Engineer: What surface does this minibinder cover on its target, the iron ABC transporter ATP-binding protein from Labedella?

Analyst: Its two helices lie across a patch made largely of loops, flanked by short helices and strands. The structures are computed, and every change in binding reflects a prediction about the interface, not a measurement.

Engineer: The target sequence is MRLRSPRVEVRITAAAAMLAGGALLLSACTPEPGPTPSGGASPSPSSSGPGAESPDPTATLPEQPDLGEAAPECTDVLSADDVYAYNPNYSAVAAPTPAAGSALAEAADLGGRLCRWSNDTNSAPVDIAVTIPGSENLDRVEEDASSSTPAPGLGGDAAFFDVVDGAGVAQVFAGDHWIVVSSPFFGEATDAGEIVAPILANLDL

The starting binder, 70 residues long, is NELAEVQAQFDEIKQEVKDIRNEIVELEKAALFASDEQADEYEAQAKQLTQRMHELDLRLLELAEQKRRQ

Predicted starting complex, target first:
Amino acid sequence: MRLRSPRVEVRITAAAAMLAGGALLLSACTPEPGPTPSGGASPSPSSSGPGAESPDPTATLPEQPDLGEAAPECTDVLSADDVYAYNPNYSAVAAPTPAAGSALAEAADLGGRLCRWSNDTNSAPVDIAVTIPGSENLDRVEEDASSSTPAPGLGGDAAFFDVVDGAGVAQVFAGDHWIVVSSPFFGEATDAGEIVAPILANLDL
Amino acid sequence: NELAEVQAQFDEIKQEVKDIRNEIVELEKAALFASDEQADEYEAQAKQLTQRMHELDLRLLELAEQKRRQ
Repeated sequence: MRLRSPRVEVRITAAAAMLAGGALLLSACTPEPGPTPSGGASPSPSSSGPGAESPDPTATLPEQPDLGEAAPECTDVLSADDVYAYNPNYSAVAAPTPAAGSALAEAADLGGRLCRWSNDTNSAPVDIAVTIPGSENLDRVEEDASSSTPAPGLGGDAAFFDVVDGAGVAQVFAGDHWIVVSSPFFGEATDAGEIVAPILANLDL
Repeated sequence: NELAEVQAQFDEIKQEVKDIRNEIVELEKAALFASDEQADEYEAQAKQLTQRMHELDLRLLELAEQKRRQ
């Protein structure tokens, strides 16, 4: 005979609590942005110069246009089973709006995939960004990260850890990937390892 | 020292959360084949373990904050 209200009900209950919170704010927070569909179909008249392909001023920069690649989807970065193995008391929620100046914000600016898992008891998040930003941007963000404490135990080709605004922030560089993980549960670098390790494995890094 | 003691408590509690997770999984498996009365008892046990795990999550967050201040 099957259970009538076992673990499945617990997951449903947690989701309902979060949906109730979201429903209260939905109509207040998301006016359709006025991307007025005037479509911008009237580009300013481009210089109608005769097809002399004047190189764009930016064309003198890129003799190597490594602009990176699309980042993987959140479920390819961490599965529900991966998060359950870390701590079963987490739920996937909407991607974070990262704080200005943070590593997560820079990852978002470079086209990274931002993911958030929220602790069902206290809402403390595990935030993740995976970015494949291209070689020039990768070198820049790695140099910036190198001012933080080296954390080679996290894996990858290089890794760093810092405490920012009450959260531990790990940055892991592996191949062409920049991985940022952040949580108030990370008191020191090794605490991020249970999140970083499956990310590296899932991405074959 | 004090940081080492906090770290030891953090690690111990992390292990307890993992042990509780595994026990909940075993209770769920057992409940699939139990009578309705036994399944209700397994559900009650899992609920108490889940509540303990939530208490431990609150403690882990407190300890993580202490580690970050060190």

Where do they meet?

Analyst: The binder's first helix reaches the target's Tyr84, Ala85 and Pro88, and pairs lysines with Glu194. Its second runs from a polar cluster of target residues, Asn87, Asn89 and Asn119, to the loop around Phe185.

Engineer: Might the variant with serine in place of the binder's Ala34 be expected to bind more poorly?

Analyst: No, binding should be similar. This loop position makes no lasting contact with the target as either residue, so the added hydroxyl has no partner there. The starting design remains the running best.

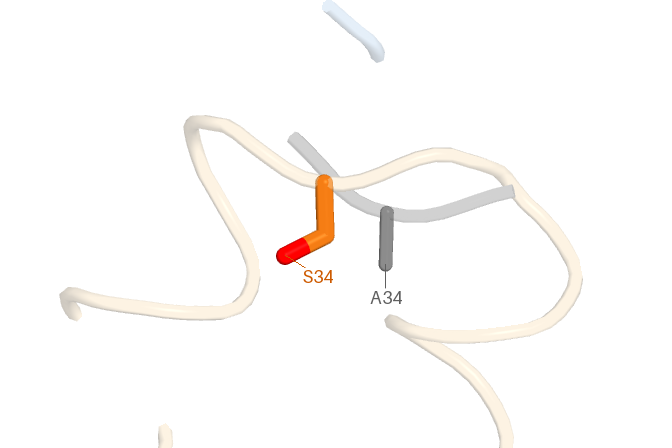
Serine in place of Ala34, with no target residue near enough to draw; close-ups show old side chains in gray, new ones in orange and target residues in blue. In every panel, a dashed line is a polar contact in that particular model; the text follows the consensus of the predictions, so the two can differ.

Engineer: Is a variant with alanine in place of Asp11, phenylalanine in place of His54 and aspartate in place of Leu61 predicted to be the better binder?

Analyst: No, predicted far worse, with no reliable placement on the target. Asp11 has no steady contact, but His54 hydrogen-bonds to the target's Asn89, which phenylalanine cannot do, and Leu61 rests on Ala124, Pro184 and Phe185, an awkward place for a charge. Either loss could matter, and none of these substitutions is kept.

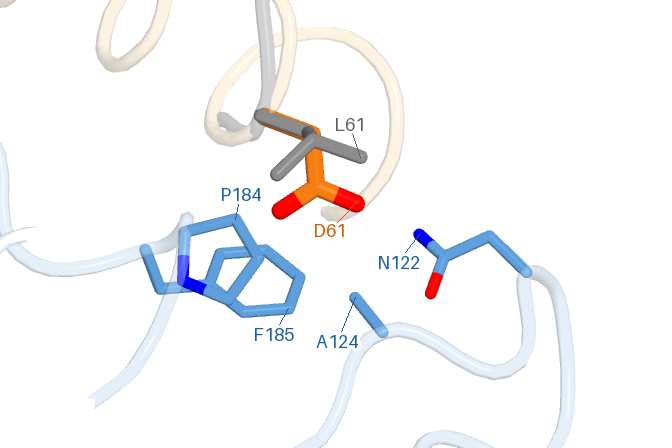
Aspartate in place of Leu61, overlaid on the earlier pose, with target Asn122, Ala124, Pro184 and Phe185.

Engineer: Would aspartate in place of Glu28 be a gain or a loss?

Analyst: Neither is predicted. The charge is preserved, and neither acid engages the target steadily from this spot on the first helix. Glu28 stays.

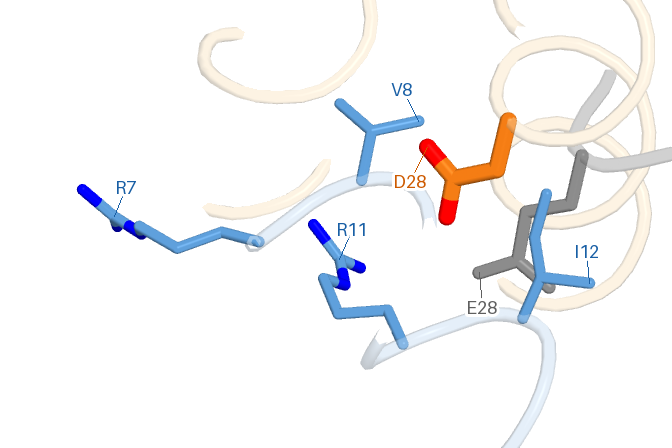
Aspartate in place of Glu28, with target Arg7, Val8, Arg11 and Ile12.

Engineer: Is asparagine in place of Leu58 harmful or helpful?

Analyst: Helpful, the prediction says. On the second helix, leucine leans against the target's Thr121, whereas asparagine hydrogen-bonds to Asn122. An amide probably suits this polar loop better than a hydrocarbon. The binder also shifts, bringing its Met53 against Asn89 and adding a bond from its Arg68 to the backbone of Phe186. This becomes the running best.

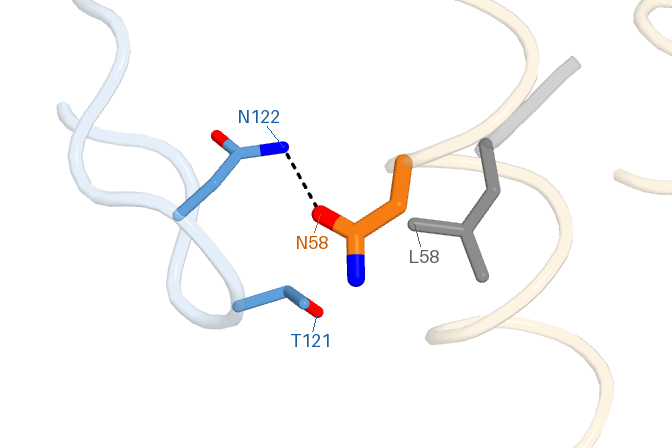
Asparagine in place of Leu58, with target Thr121 and Asn122.

Engineer: With glutamate in place of Met53, would the binder hold on more firmly?

Analyst: No, less firmly, as modelled. Methionine lies against the target's Pro88 and Asn89, while glutamate keeps only Pro88 and finds no hydrogen bond. An unpartnered charge may be the cost, despite new contacts elsewhere as the binder moves. Met53 is retained.

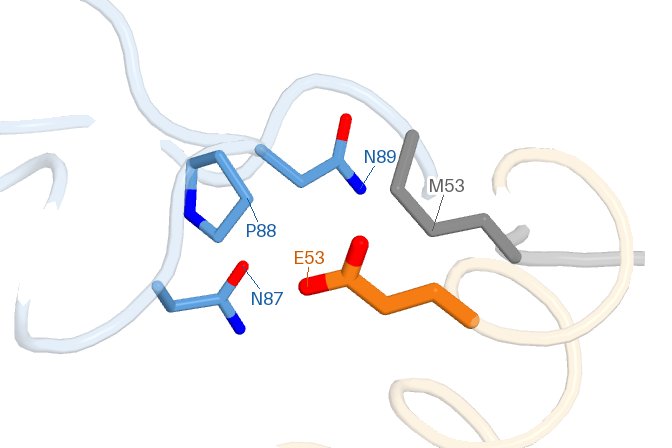
Glutamate in place of Met53, with target Asn87, Pro88 and Asn89.

Engineer: Might asparagine in place of Asp57 be expected to weaken binding?

Analyst: Yes, far poorer binding is expected, and no dependable pose emerges. Asp57 hydrogen-bonds to the target's Asn87, Asn89 and Asn119. Asparagine is similar in size but drops the charge and swaps an acceptor for a donor, which may upset that network in this design. The running best is unchanged.

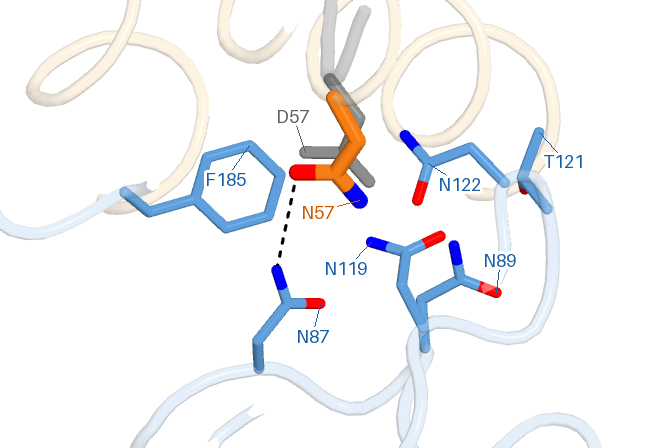
Asparagine in place of Asp57, with target residues including Asn87, Asn89 and Asn119.

Engineer: Do methionine in place of Glu26, methionine in place of Leu60 and proline in place of Arg68 make a better binder?

Analyst: No, it is predicted far worse, and its position is uncertain. Glu26 sits away from the interface, Leu60 touches the target's Phe185, and Arg68 bonds to the backbone of Gly166, Pro184 and Phe186. Proline cannot supply those bonds and tends to disrupt helices, so it is a suspect, though the substitutions arrive together. All are dropped.

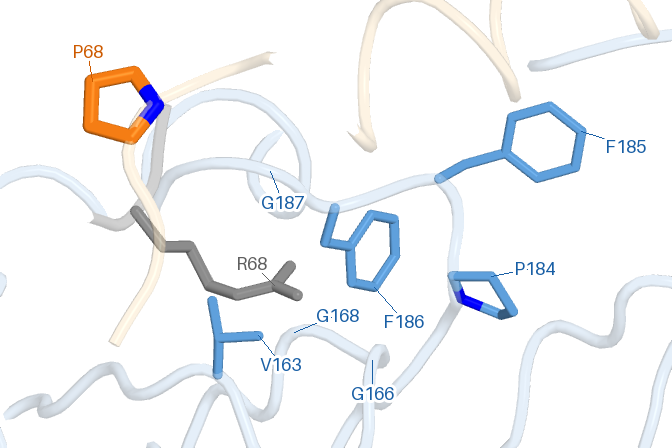
Proline in place of Arg68, with target residues including Val163, Gly166, Pro184 and Phe186.

Engineer: Would glutamate in place of Asp57, phenylalanine in place of Leu60 and aspartate in place of Leu61 be a gain or a loss?

Analyst: A large predicted loss, again without a trustworthy pose. A longer acid has to fit among the target's asparagines, while both leucines against its Phe185 change, one growing and one taking a charge. Any of these might be responsible, and none carries forward.

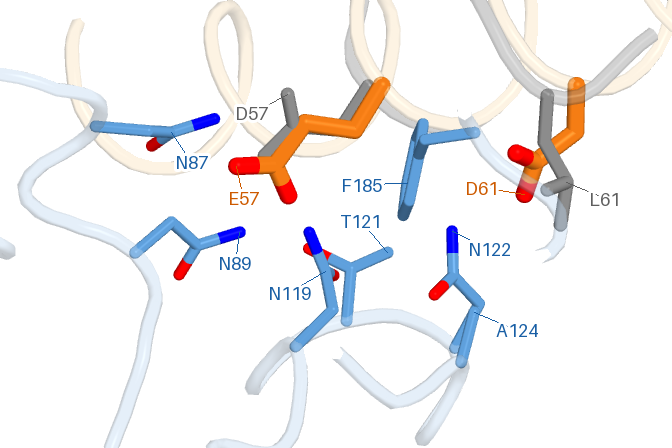
Glutamate in place of Asp57 and aspartate in place of Leu61, overlaid on the earlier pose, with target residues including Asn89, Asn119 and Phe185.

Engineer: Are phenylalanine in place of Lys18, histidine in place of Arg21 and asparagine in place of Asp57 harmful or helpful together?

Analyst: Helpful, by the prediction, and this is the new running best. Position 18 gives up a salt bridge to the target's Glu194 and lays its ring across Ala85, Tyr86, Asn87 and Pro88. His21 stays against Tyr84 and Pro88, without arginine's bond to the Ala85 backbone. Asn57 keeps aspartate's hydrogen-bond partners and also touches Thr121. In the shifted pose, the binder's Lys14 bonds to the Tyr86 backbone and its His54 to Thr121.

Since Asn57 alone fares so badly, the first-helix substitutions probably create a setting that accommodates it, but their separate contributions are unknown.

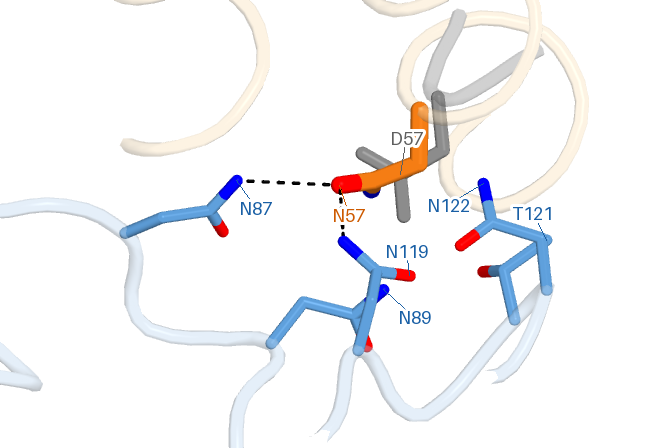
Asparagine in place of Asp57, with the old binder overlaid on the new pose, near target Asn87, Asn89, Asn119, Thr121 and Asn122.

Engineer: With methionine in place of Phe18, glutamate in place of Asn57 and asparagine in place of Leu61, would the hold be firmer?

Analyst: No, much weaker in the prediction, with no clear docking position. The ring on the target's Pro88 goes, the residue in its asparagine cluster lengthens, and the leucine on its Phe185 turns polar. With all these regions disturbed, no single cause stands out. The running best stays.

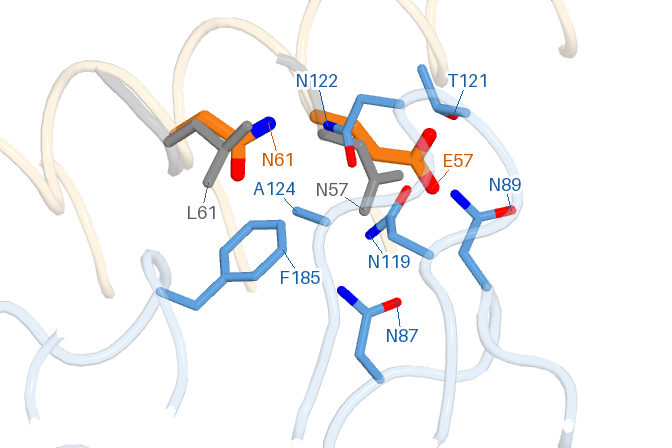
Glutamate in place of Asn57 and asparagine in place of Leu61, overlaid on the earlier pose, with target residues including Asn89, Asn119 and Phe185.

Engineer: Might tryptophan in place of Leu61 be expected to bind more poorly?

Analyst: Yes, much more poorly, as computed. It touches the same target residues as leucine, Asn122, Ala124, Pro184 and Phe185, so those contacts alone do not explain the drop. The binder's Arg68 loses its bond to the Phe186 backbone, which may mean the bulky ring spoils the fit nearby. Leu61 stays.

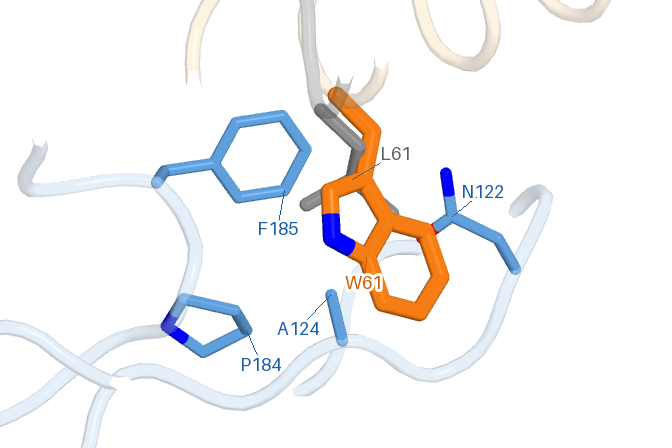
Tryptophan in place of Leu61, with target Asn122, Ala124, Pro184 and Phe185.

Engineer: Is the variant with glycine in place of Leu61 the better binder?

Analyst: No, predicted worse, though less severely than tryptophan. Glycine only grazes the target's Phe185, leaving the rest of leucine's patch uncovered, and Arg68 again loses its Phe186 bond. The site seems to favor a medium-sized hydrophobic side chain, and leucine is kept.

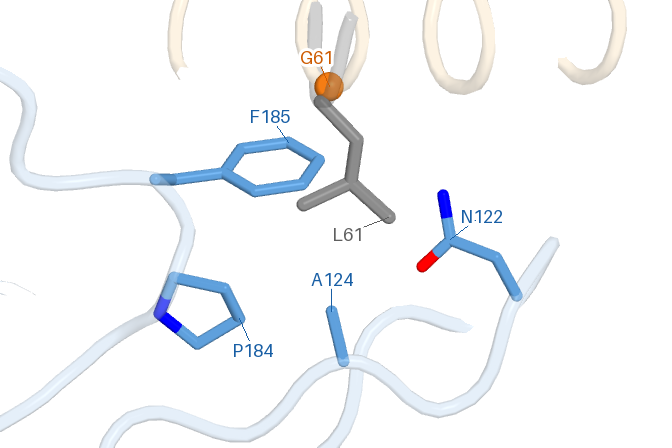
Glycine in place of Leu61, with target Asn122, Ala124, Pro184 and Phe185.

Engineer: Would methionine in place of Phe33 be a gain or a loss?

Analyst: Neither, in the prediction. At the end of the first helix, phenylalanine just brushes the target's Arg2, and methionine has no stable contact. The pose moves, but little seems to depend on this position. Phe33 remains.

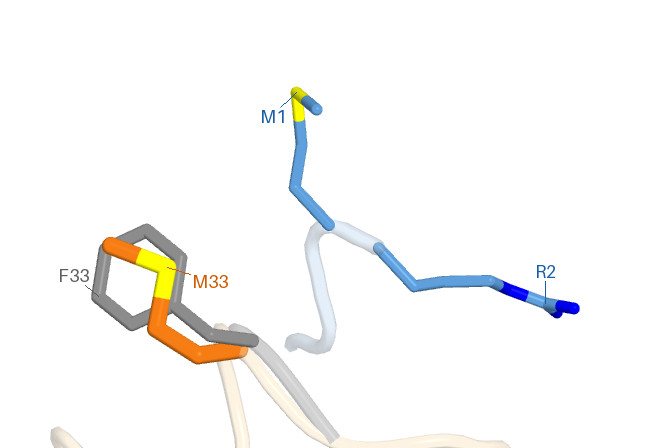
Methionine in place of Phe33, with the old binder overlaid on the new pose, near target Met1 and Arg2.

Engineer: Are methionine in place of Phe18, glutamate in place of Asn57 and leucine in place of Asn58 harmful or helpful?

Analyst: Very harmful, as modelled. Methionine reaches only the target's Pro88, and leucine forfeits the hydrogen bond to Asn122. Glutamate still bonds to Asn87, Asn89 and Asn119, though it fits less closely. The binder's Lys14 also loses the Tyr86 backbone, and its Val17 leaves Pro88. The damage may be cumulative, and the variant is set aside.

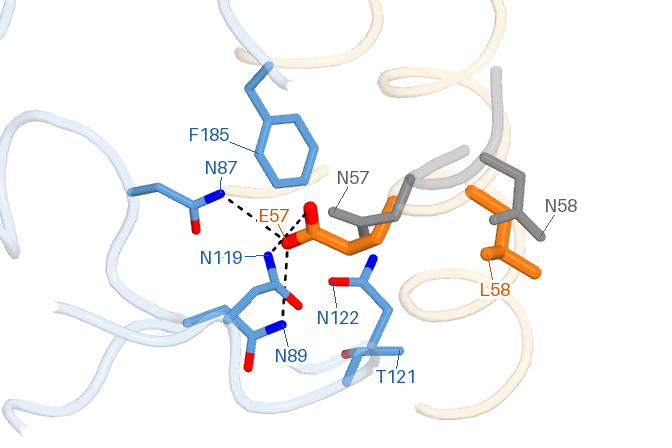
Glutamate in place of Asn57 and leucine in place of Asn58, with target residues including Asn87, Asn89, Asn119 and Asn122.

Engineer: With only proline in place of Arg68, would the binder hold on more firmly?

Analyst: No, a weaker hold is predicted. The binder shifts, and proline touches only the target's Val163. Arginine also lies along Gly166, Pro184 and Gly187 and donates hydrogen bonds to the loop backbones. Losing that reach is a likely cause, perhaps with some helix distortion. Arg68 stays.

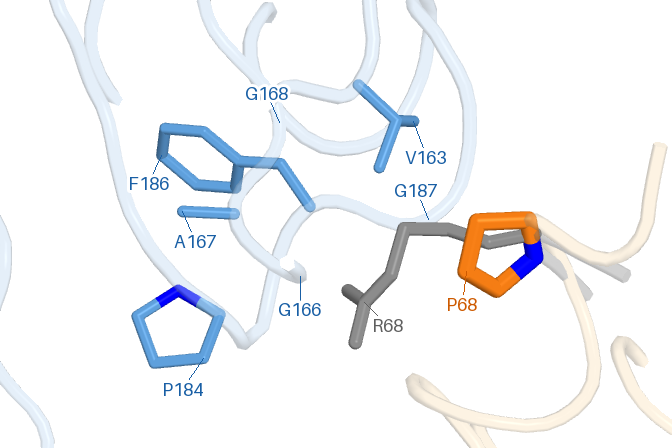
Proline in place of Arg68, with target residues including Val163, Gly166, Pro184 and Phe186.

Engineer: On the current running best, might glutamate in place of Met53 be expected to bind more poorly?

Analyst: No, it should bind better, and it becomes the running best. Methionine here merely touches the target's Asn89, while glutamate also hydrogen-bonds to it. As the pose adjusts, the binder's His54 moves its bond to the Thr121 backbone, and its Asn57 gains a bond to Thr121 while loosening some packing.

Unlike before, glutamate has a partner. Its neighbor at 57 is also now neutral, which may spare it repulsion from another acid.

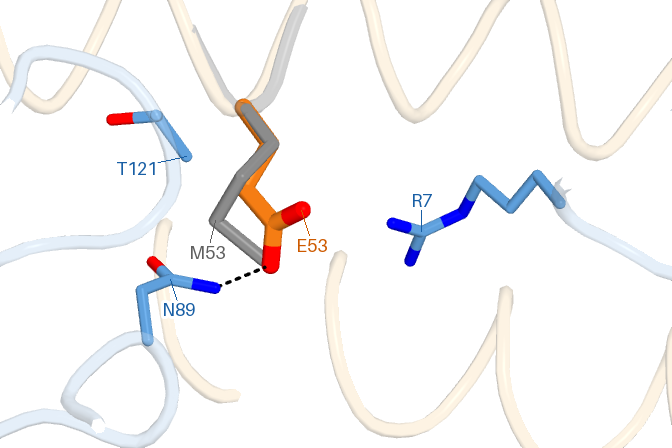
Glutamate in place of Met53, with target Arg7, Asn89 and Thr121.

Engineer: Do valine in place of Glu28, arginine in place of Glu53 and tryptophan in place of Arg68 make a better binder?

Analyst: No, predicted far worse. Arg53 abandons the target's Asn89 for the backbone of its Met18, and Trp68 touches Val163, Gly166 and Gly187 without arginine's backbone bonds. Val28, where glutamate only skims Arg7 and Val8, settles against the target's Ala15, Met18 and Leu19. The binder shifts, and its Asn57 loses Asn89 too. The new contacts near the target's N terminus apparently cannot offset these losses, and none of the substitutions is kept.

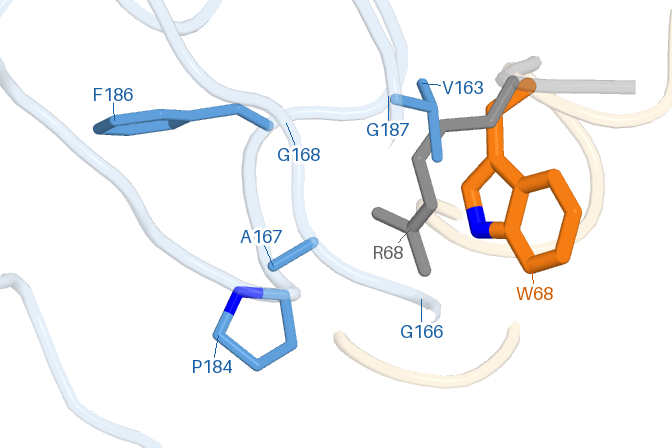
Tryptophan in place of Arg68, with target residues including Val163, Gly166, Pro184 and Gly187.

Engineer: Which design is best overall?

Analyst: The one carrying Phe18, His21, Glu53, Asn57 and Asn58. Its interface is confidently modelled, and it is predicted to bind far better than the start.

Its sequence is NELAEVQAQFDEIKQEVFDIHNEIVELEKAALFASDEQADEYEAQAKQLTQREHELNNRLLELAEQKRRQ

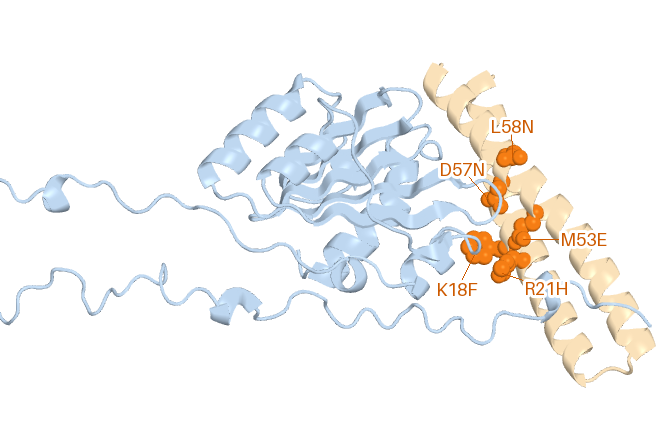
The final complex, with the target pale blue, the binder pale orange and side chains that differ from the start as orange spheres.

Engineer: What does this target want from a binder?

Analyst: The predictions favor rings at binder positions 18 and 21 against the target's Tyr84 to Pro88 stretch, although these are only seen arriving together with Asn57. The polar center favors hydrogen bonders: asparagine at 58 for Asn122, a short aspartate or asparagine at 57 for the asparagine cluster, and glutamate at 53 when it can reach Asn89. The choices at 53 and 57 depend on the rest of the design.

Around the target's Phe185, the predictions favor leucine at 61 and a long hydrogen-bond donor, arginine, at 68. They argue against tryptophan or glycine at 61 and proline at 68. Polar residues at 61 and glutamate at 57 also look risky, though they appear only in combinations. Modest substitutions at the peripheral positions 28, 33 and 34 are expected to change little.